The target was a phosphoesterase from Eubacteriales.

Target sequence: MNKVKIGVLGDSHGGFENIGLAMKHLGHVNLIIHTGDHYRDRSYIEENYHIKTIGVSGNCDQEGPDEVVQIIHGKKYFISHGHIYGVTHGINGIFYRGKELGADVVIFGHTHVPLNVKEEGMIILNPGSVSSPRGDSQKSCALMEIGAHRHLKVSLIELE

Starting minibinder sequence: MSEKEKLTKEQFDIVAFIGEIIEFAKYDVEDIIKEYEEKVKNSSSPKEKERLIKEGKRKVFEQIEGMFLNVEVELFRLKHLLAQD

Predicted starting complex, target first:
Amino acid sequence: MNKVKIGVLGDSHGGFENIGLAMKHLGHVNLIIHTGDHYRDRSYIEENYHIKTIGVSGNCDQEGPDEVVQIIHGKKYFISHGHIYGVTHGINGIFYRGKELGADVVIFGHTHVPLNVKEEGMIILNPGSVSSPRGDSQKSCALMEIGAHRHLKVSLIELE
Amino acid sequence: MSEKEKLTKEQFDIVAFIGEIIEFAKYDVEDIIKEYEEKVKNSSSPKEKERLIKEGKRKVFEQIEGMFLNVEVELFRLKHLLAQD
Repeated sequence: MNKVKIGVLGDSHGGFENIGLAMKHLGHVNLIIHTGDHYRDRSYIEENYHIKTIGVSGNCDQEGPDEVVQIIHGKKYFISHGHIYGVTHGINGIFYRGKELGADVVIFGHTHVPLNVKEEGMIILNPGSVSSPRGDSQKSCALMEIGAHRHLKVSLIELE
Repeated sequence: MSEKEKLTKEQFDIVAFIGEIIEFAKYDVEDIIKEYEEKVKNSSSPKEKERLIKEGKRKVFEQIEGMFLNVEVELFRLKHLLAQD
């Protein structure tokens, strides 16, 4: 079985050069997940890099779904920008929503600060911002690799 | 010429991977059906049986939707490669 690679990025705010840098660091991937702000950057990626891109609406968006719940290669993903779950004040809200949904992976954005943790068997991932990192963080994205036994490896990638 | 050979090989590899995606989804659905048939048989409550049936149907539907997304992801790339010819 081929290894499946999923690129995760967001809070790109129309920063096409920063999106390009992220795509260069990601290399070949099967799928991009965009965490919102802006949802239309999803279309930019599809049109310019020819990689299917799933997206959600962020707090700065007027289009796109508020959240996506999707099986991807046998794992259940819950994708939300996170603003509707108050992620600037902590991850408890989005964590409990992920547990309610039976998610294996929760992916969010909004804070512009990367996060890669595992809580009660559930992966909780924020790729950070490719354009406008906050705190002492760097511009970043994430790579998820799905192996032959559907083992999931998550890496945060700093963009320099 | 080597570009055409590369694209033909890449196209073939994508088609083969789509076949694998479908096969794995079939096994995932079969596993869910077996699991929920066993749970229903072991339940003594009509209300619990009904809940389990609804849950099993939902899980099967989610796996089928997941299969279609995984195929769509690969077709998105394949469609682009075919358009370059």

All structures and binding effects described here were predicted by computation, and none was measured experimentally.

## Mutant 1: N70D

N70, in the binder's second helix, lay against target H73. Predicted binding improved with N70D. The aspartate kept that contact and added a hydrogen bond to the H73 backbone, although binder L69 lost contact with target I54. A carboxylate is a good acceptor for a backbone NH, which may explain the gain. This mutant became the incumbent.

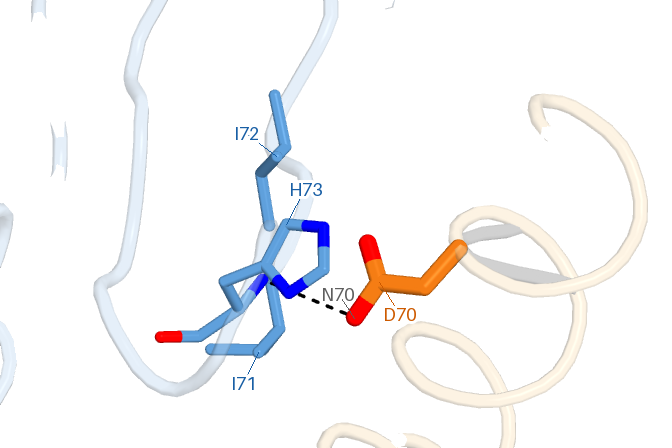
N70D beside target I71, I72 and H73, with the old side chain in gray, the new one in orange and target residues in blue. In every panel, a dashed line is a polar contact in that particular model; only those that persist from model to model count as bonds in the text.

## Mutant 2: F17Y

F17, in the first helix, packed against target N2, V4 and H73. Introducing F17Y brought a large decline in predicted binding. Tyrosine touched the same residues, while binder F24 lost target M1. The contacts hardly account for so large an effect, but the added hydroxyl may have lacked room or a hydrogen-bonding partner. F17 was retained.

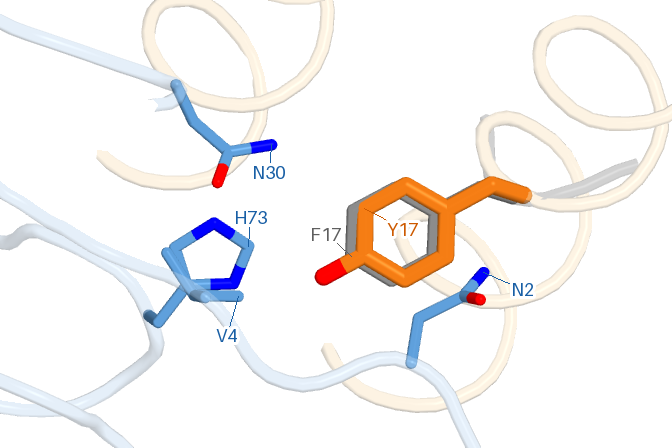
F17Y with target N2, V4, N30 and H73.

## Mutant 3: F24Y

Farther along the first helix, F24 rested on target M1. In predicted binding, F24Y and the incumbent tied. Tyrosine preserved the M1 contact, suggesting that the shared ring sufficed and the hydroxyl added nothing. The edit was not kept.

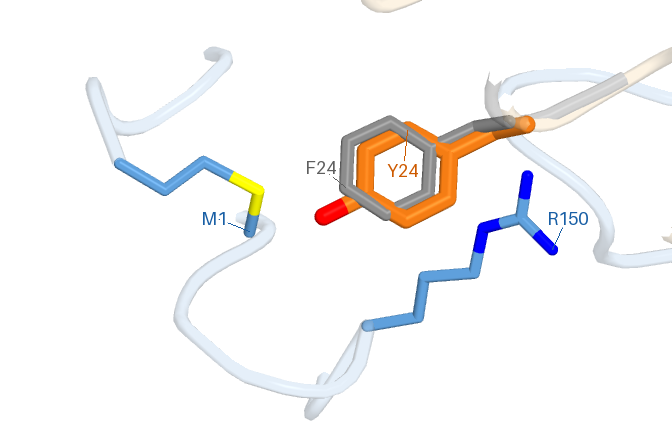
F24Y with target M1 and R150.

## Mutant 4: R77K

R77, in the second helix, only grazed target H50. The calculations indicated that R77K disfavored complex formation. Lysine kept the positive charge and brushed target H28 instead. Such marginal contacts did not explain the decline, and arginine stayed.

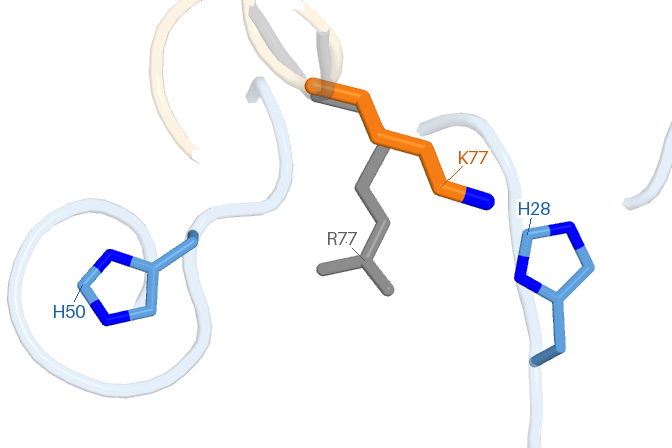
R77K with target H28 and H50.

## Mutant 5: I21H

I21, in the first helix, packed against target H73. Given I21H, the mutant was expected to fall short of the incumbent in binding. Histidine still met H73, and binder L69 regained target I54, but binder F17 and D70 both lost their packing against H73. A polar ring in place of a branched hydrocarbon probably fitted less well around this target residue. The edit was dropped.

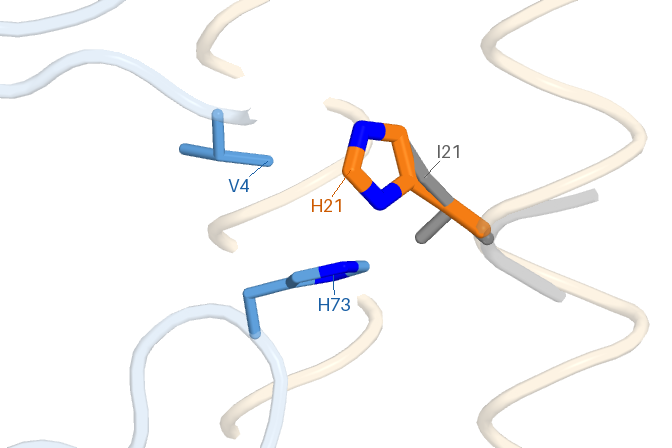
I21H with target V4 and H73.

## Mutant 6: L69F

In the incumbent, L69 of the second helix packed against target Q70. With L69F in place, the binder was predicted to outbind the incumbent. Phenylalanine reached L31, I54 and I72 as well as Q70, all in target strands. Binder E65 gained a hydrogen bond to Q70, while the salt bridge from binder E72 to target K52 disappeared. The larger ring likely covered a hydrophobic patch that leucine had left partly open. N70D/L69F became the incumbent.

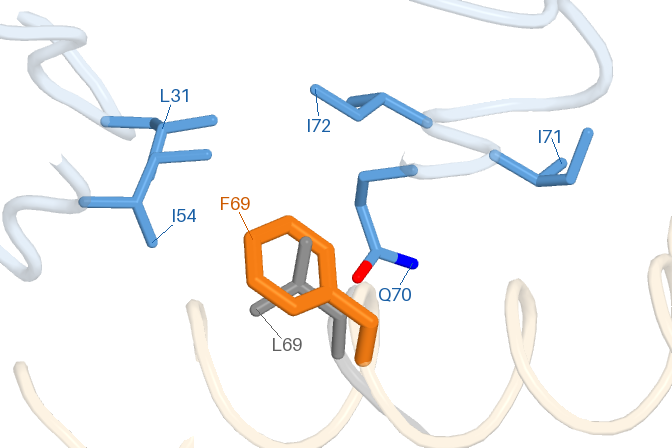
L69F with target L31, I54, Q70, I71 and I72.

## Mutant 7: I22P

I22, in the first helix, had no persistent contact with the target. Predicted binding held with I22P. Proline made no contact either, but the interface shifted elsewhere. Binder Q63 packed against target G74 and hydrogen-bonded to its backbone, and the E72 salt bridge to target K52 returned. Binder F24, E65 and D70 lost their contacts with target R150, Q70 and I72, respectively. These changes may have offset one another. Proline tends to disrupt helices, so the tie was no assurance of a stable fold. I22 was retained.

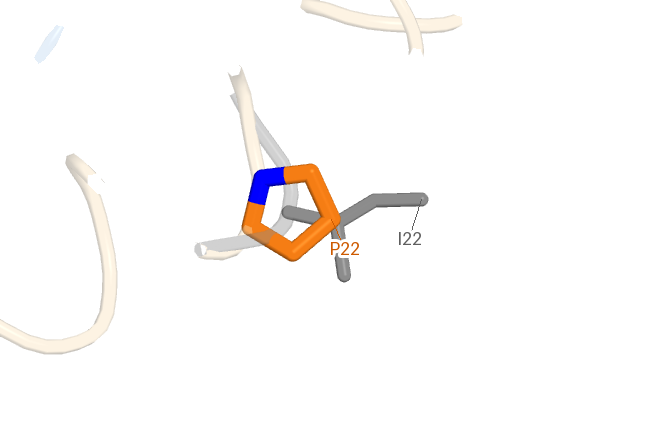
I22P, with no target residue near enough to be drawn.

## Mutant 8: F24Y

In the N70D/L69F background, F24 packed against both M1 and R150 of the target. Introducing F24Y here produced no appreciable shift in predicted binding. Tyrosine touched both only lightly, which suggested that close packing at this site mattered little. The incumbent stood.

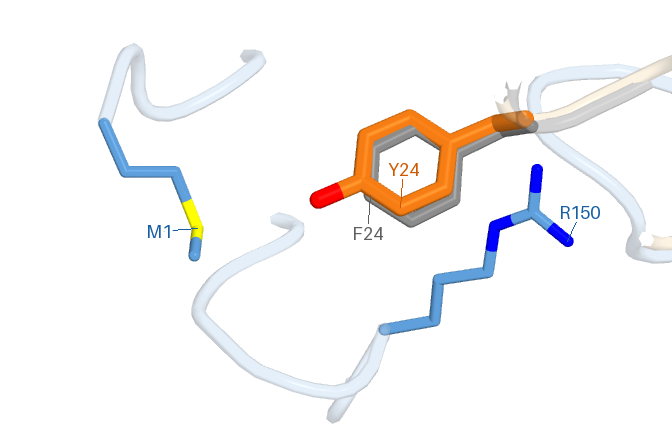
F24Y with target M1 and R150.

## Mutant 9: K4R

K4, in a loop near the binder's N-terminus, made no lasting target contact. Computed binding was about level between K4R and the incumbent. Arginine also stayed clear of the target, so the exchange of one positive side chain for another presumably had nothing to act on. It was not adopted.

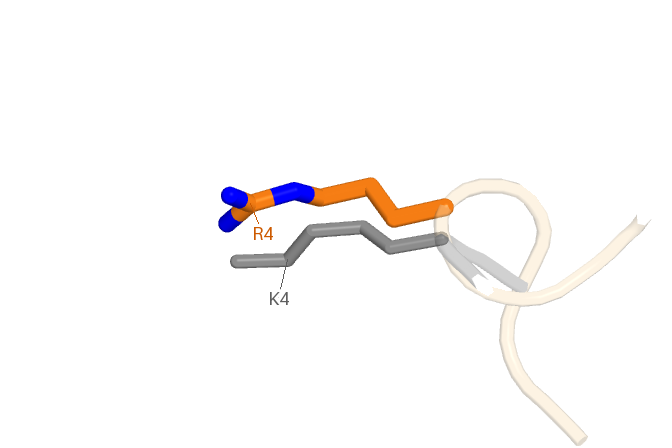
K4R, with no target residue within drawing range.

## Mutant 10: G66H

G66, in the second helix, made glancing contact with target Q70 and I71. According to the calculations, G66H made complex formation less favorable. Histidine packed against I71, binder E72 paired with target K52, and binder H80 hydrogen-bonded to target H50. However, the salt bridges from binder D28 to target R150 and from binder E62 to target K76 broke, and binder F24 left R150. A bulky side chain probably displaced the helix where glycine had allowed a close approach. Glycine was kept.

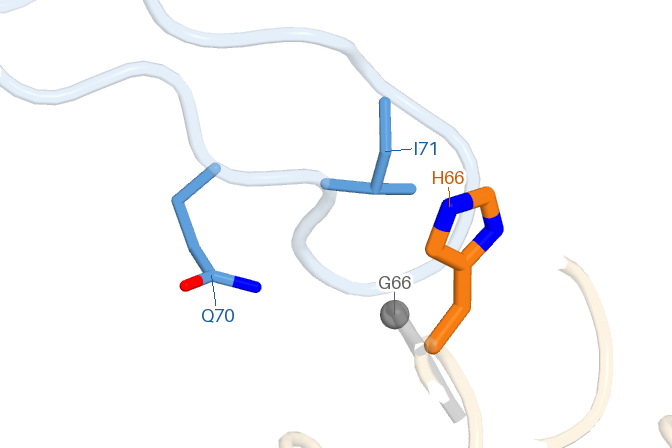
G66H with target Q70 and I71.

## Mutant 11: Y36T

Y36, in the first helix, did not consistently touch the target. The Y36T mutant was expected to bind about as well as the incumbent. Threonine likewise made no contact; binder E72 regained target K52, and binder F24 lost target R150. The position seemed too far from the interface for its size to matter, and the edit was set aside.

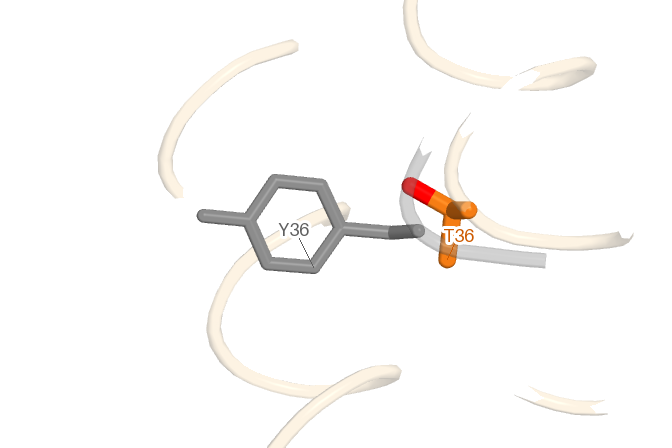
Y36T, with no target residue close enough to show.

## Mutant 12: I21Q

This edit replaced the isoleucine lying against target H73 with a flexible amide. With I21Q in place, the modelled binder underperformed the incumbent. Glutamine both packed against H73 and hydrogen-bonded to it, but binder D70 lost target I72 and binder F24 lost target R150. Together with I21H, this suggested that nonpolar packing was worth more here than a polar interaction. I21 remained.

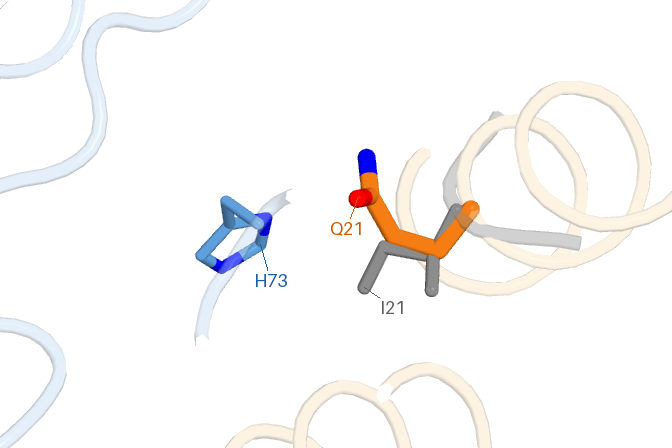
I21Q with target H73.

## Mutant 13: E20V

E20, in the first helix, lay against target M1. Predicted binding was essentially unchanged by E20V. The shorter valine made no sustained target contact, implying that the glutamate's contact with M1 had contributed little. The incumbent was unchanged.

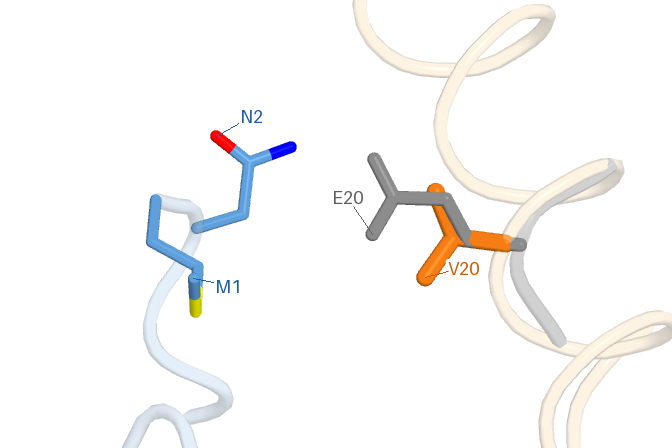
E20V with target M1 and N2.

## Mutant 14: F17H

The incumbent's F17 still packed against target N2, V4 and H73. Introducing F17H left predicted binding about where it was. Histidine made only light contact with V4, N30 and H73. Set beside F17Y, this suggested that the site tolerated a smaller ring better than a longer one, so polarity alone was unlikely to explain the tyrosine result, although the backgrounds differed. Phenylalanine was retained.

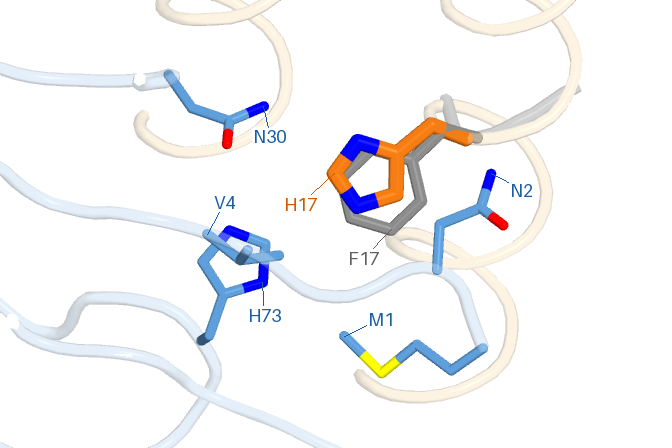
F17H with target M1, N2, V4, N30 and H73.

## Mutant 15: E20Q

This edit removed the charge from E20, which rested on target M1, while preserving its length. Neither E20Q nor the incumbent had a clear advantage in predicted binding. Glutamine only skimmed M1, and binder F24 lost target R150. As with valine, the negative charge appeared dispensable. The edit was not carried forward.

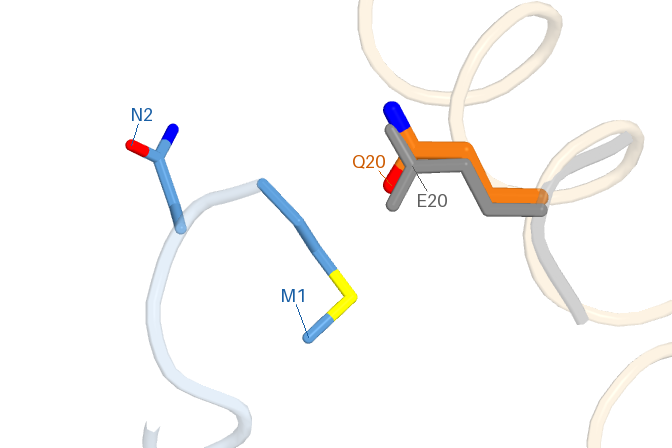
E20Q with target M1 and N2.

## Mutant 16: D13N

D13, in the first helix, brushed target N2. The calculations indicated that D13N was neutral toward complex formation. Asparagine kept the same faint contact, which was probably too peripheral for charge to matter. D13 stayed.

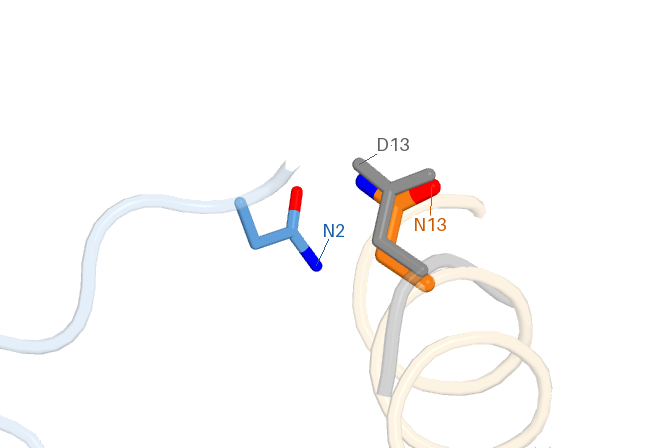
D13N with target N2.

## Mutant 17: G66Q

G66 of the incumbent lay just within reach of target Q70 and I71. Given G66Q, the mutant was expected to fall far short of the incumbent in binding. Glutamine packed against I71 and hydrogen-bonded to the backbone of target G74, and binder E72 regained target K52. Meanwhile binder F17 lost target N2, binder F24 lost target R150, and the salt bridge from binder E62 to target K76 broke again. As with histidine, the likely cause was too little room, with the new local contacts coming at the expense of the wider fit. The edit was rejected.

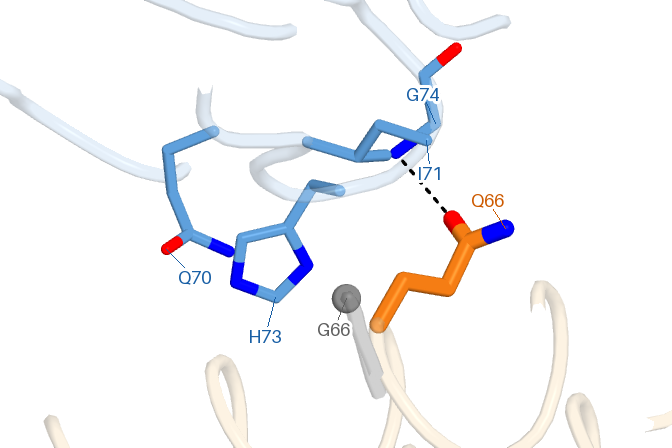
G66Q with target Q70, I71, H73 and G74.

## Final design and target preferences

The best design overall was N70D/L69F. It was predicted to bind far better than the starting design, and its interface was modelled with confidence.

Final sequence: MSEKEKLTKEQFDIVAFIGEIIEFAKYDVEDIIKEYEEKVKNSSSPKEKERLIKEGKRKVFEQIEGMFFDVEVELFRLKHLLAQD

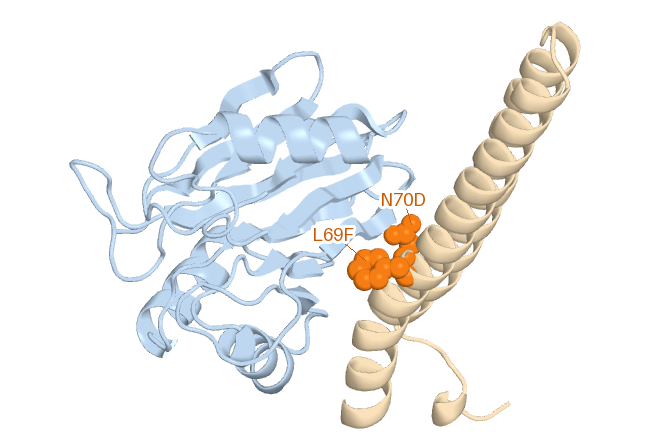
The final complex, with the target in pale blue, the binder in pale orange and the side chains that differ from the start as orange spheres.

The predictions favored a binder whose second helix placed a large hydrophobic ring at position 69, over target L31, I54, Q70 and I72, next to an aspartate at 70 that hydrogen-bonded to the backbone of target H73. They also favored glycine at 66, nonpolar isoleucine at 21 against H73, and phenylalanine or histidine at 17. Arginine was preferred to lysine at 77, for unclear reasons.

Other modelled contacts were never edited directly, so their individual value remained untested. Binder V73 packed against target N30, L31 and K52, binder F76 against E46, H50, I51 and K52, and binder H80 against H50. Binder E65 and E74 hydrogen-bonded to target Q70 and N30, and binder D28 and E62 formed salt bridges with target R150 and K76. Binder R58 sat near the like charge of K76.

The edits tried at binder positions 4, 13, 20, 22, 24 and 36 made little predicted difference. The predictions argued against bulky side chains at 66, polar replacements at 21 and tyrosine at 17. At 21 and 66, even a new hydrogen bond to the target did not make up for what the edit appeared to cost in overall fit.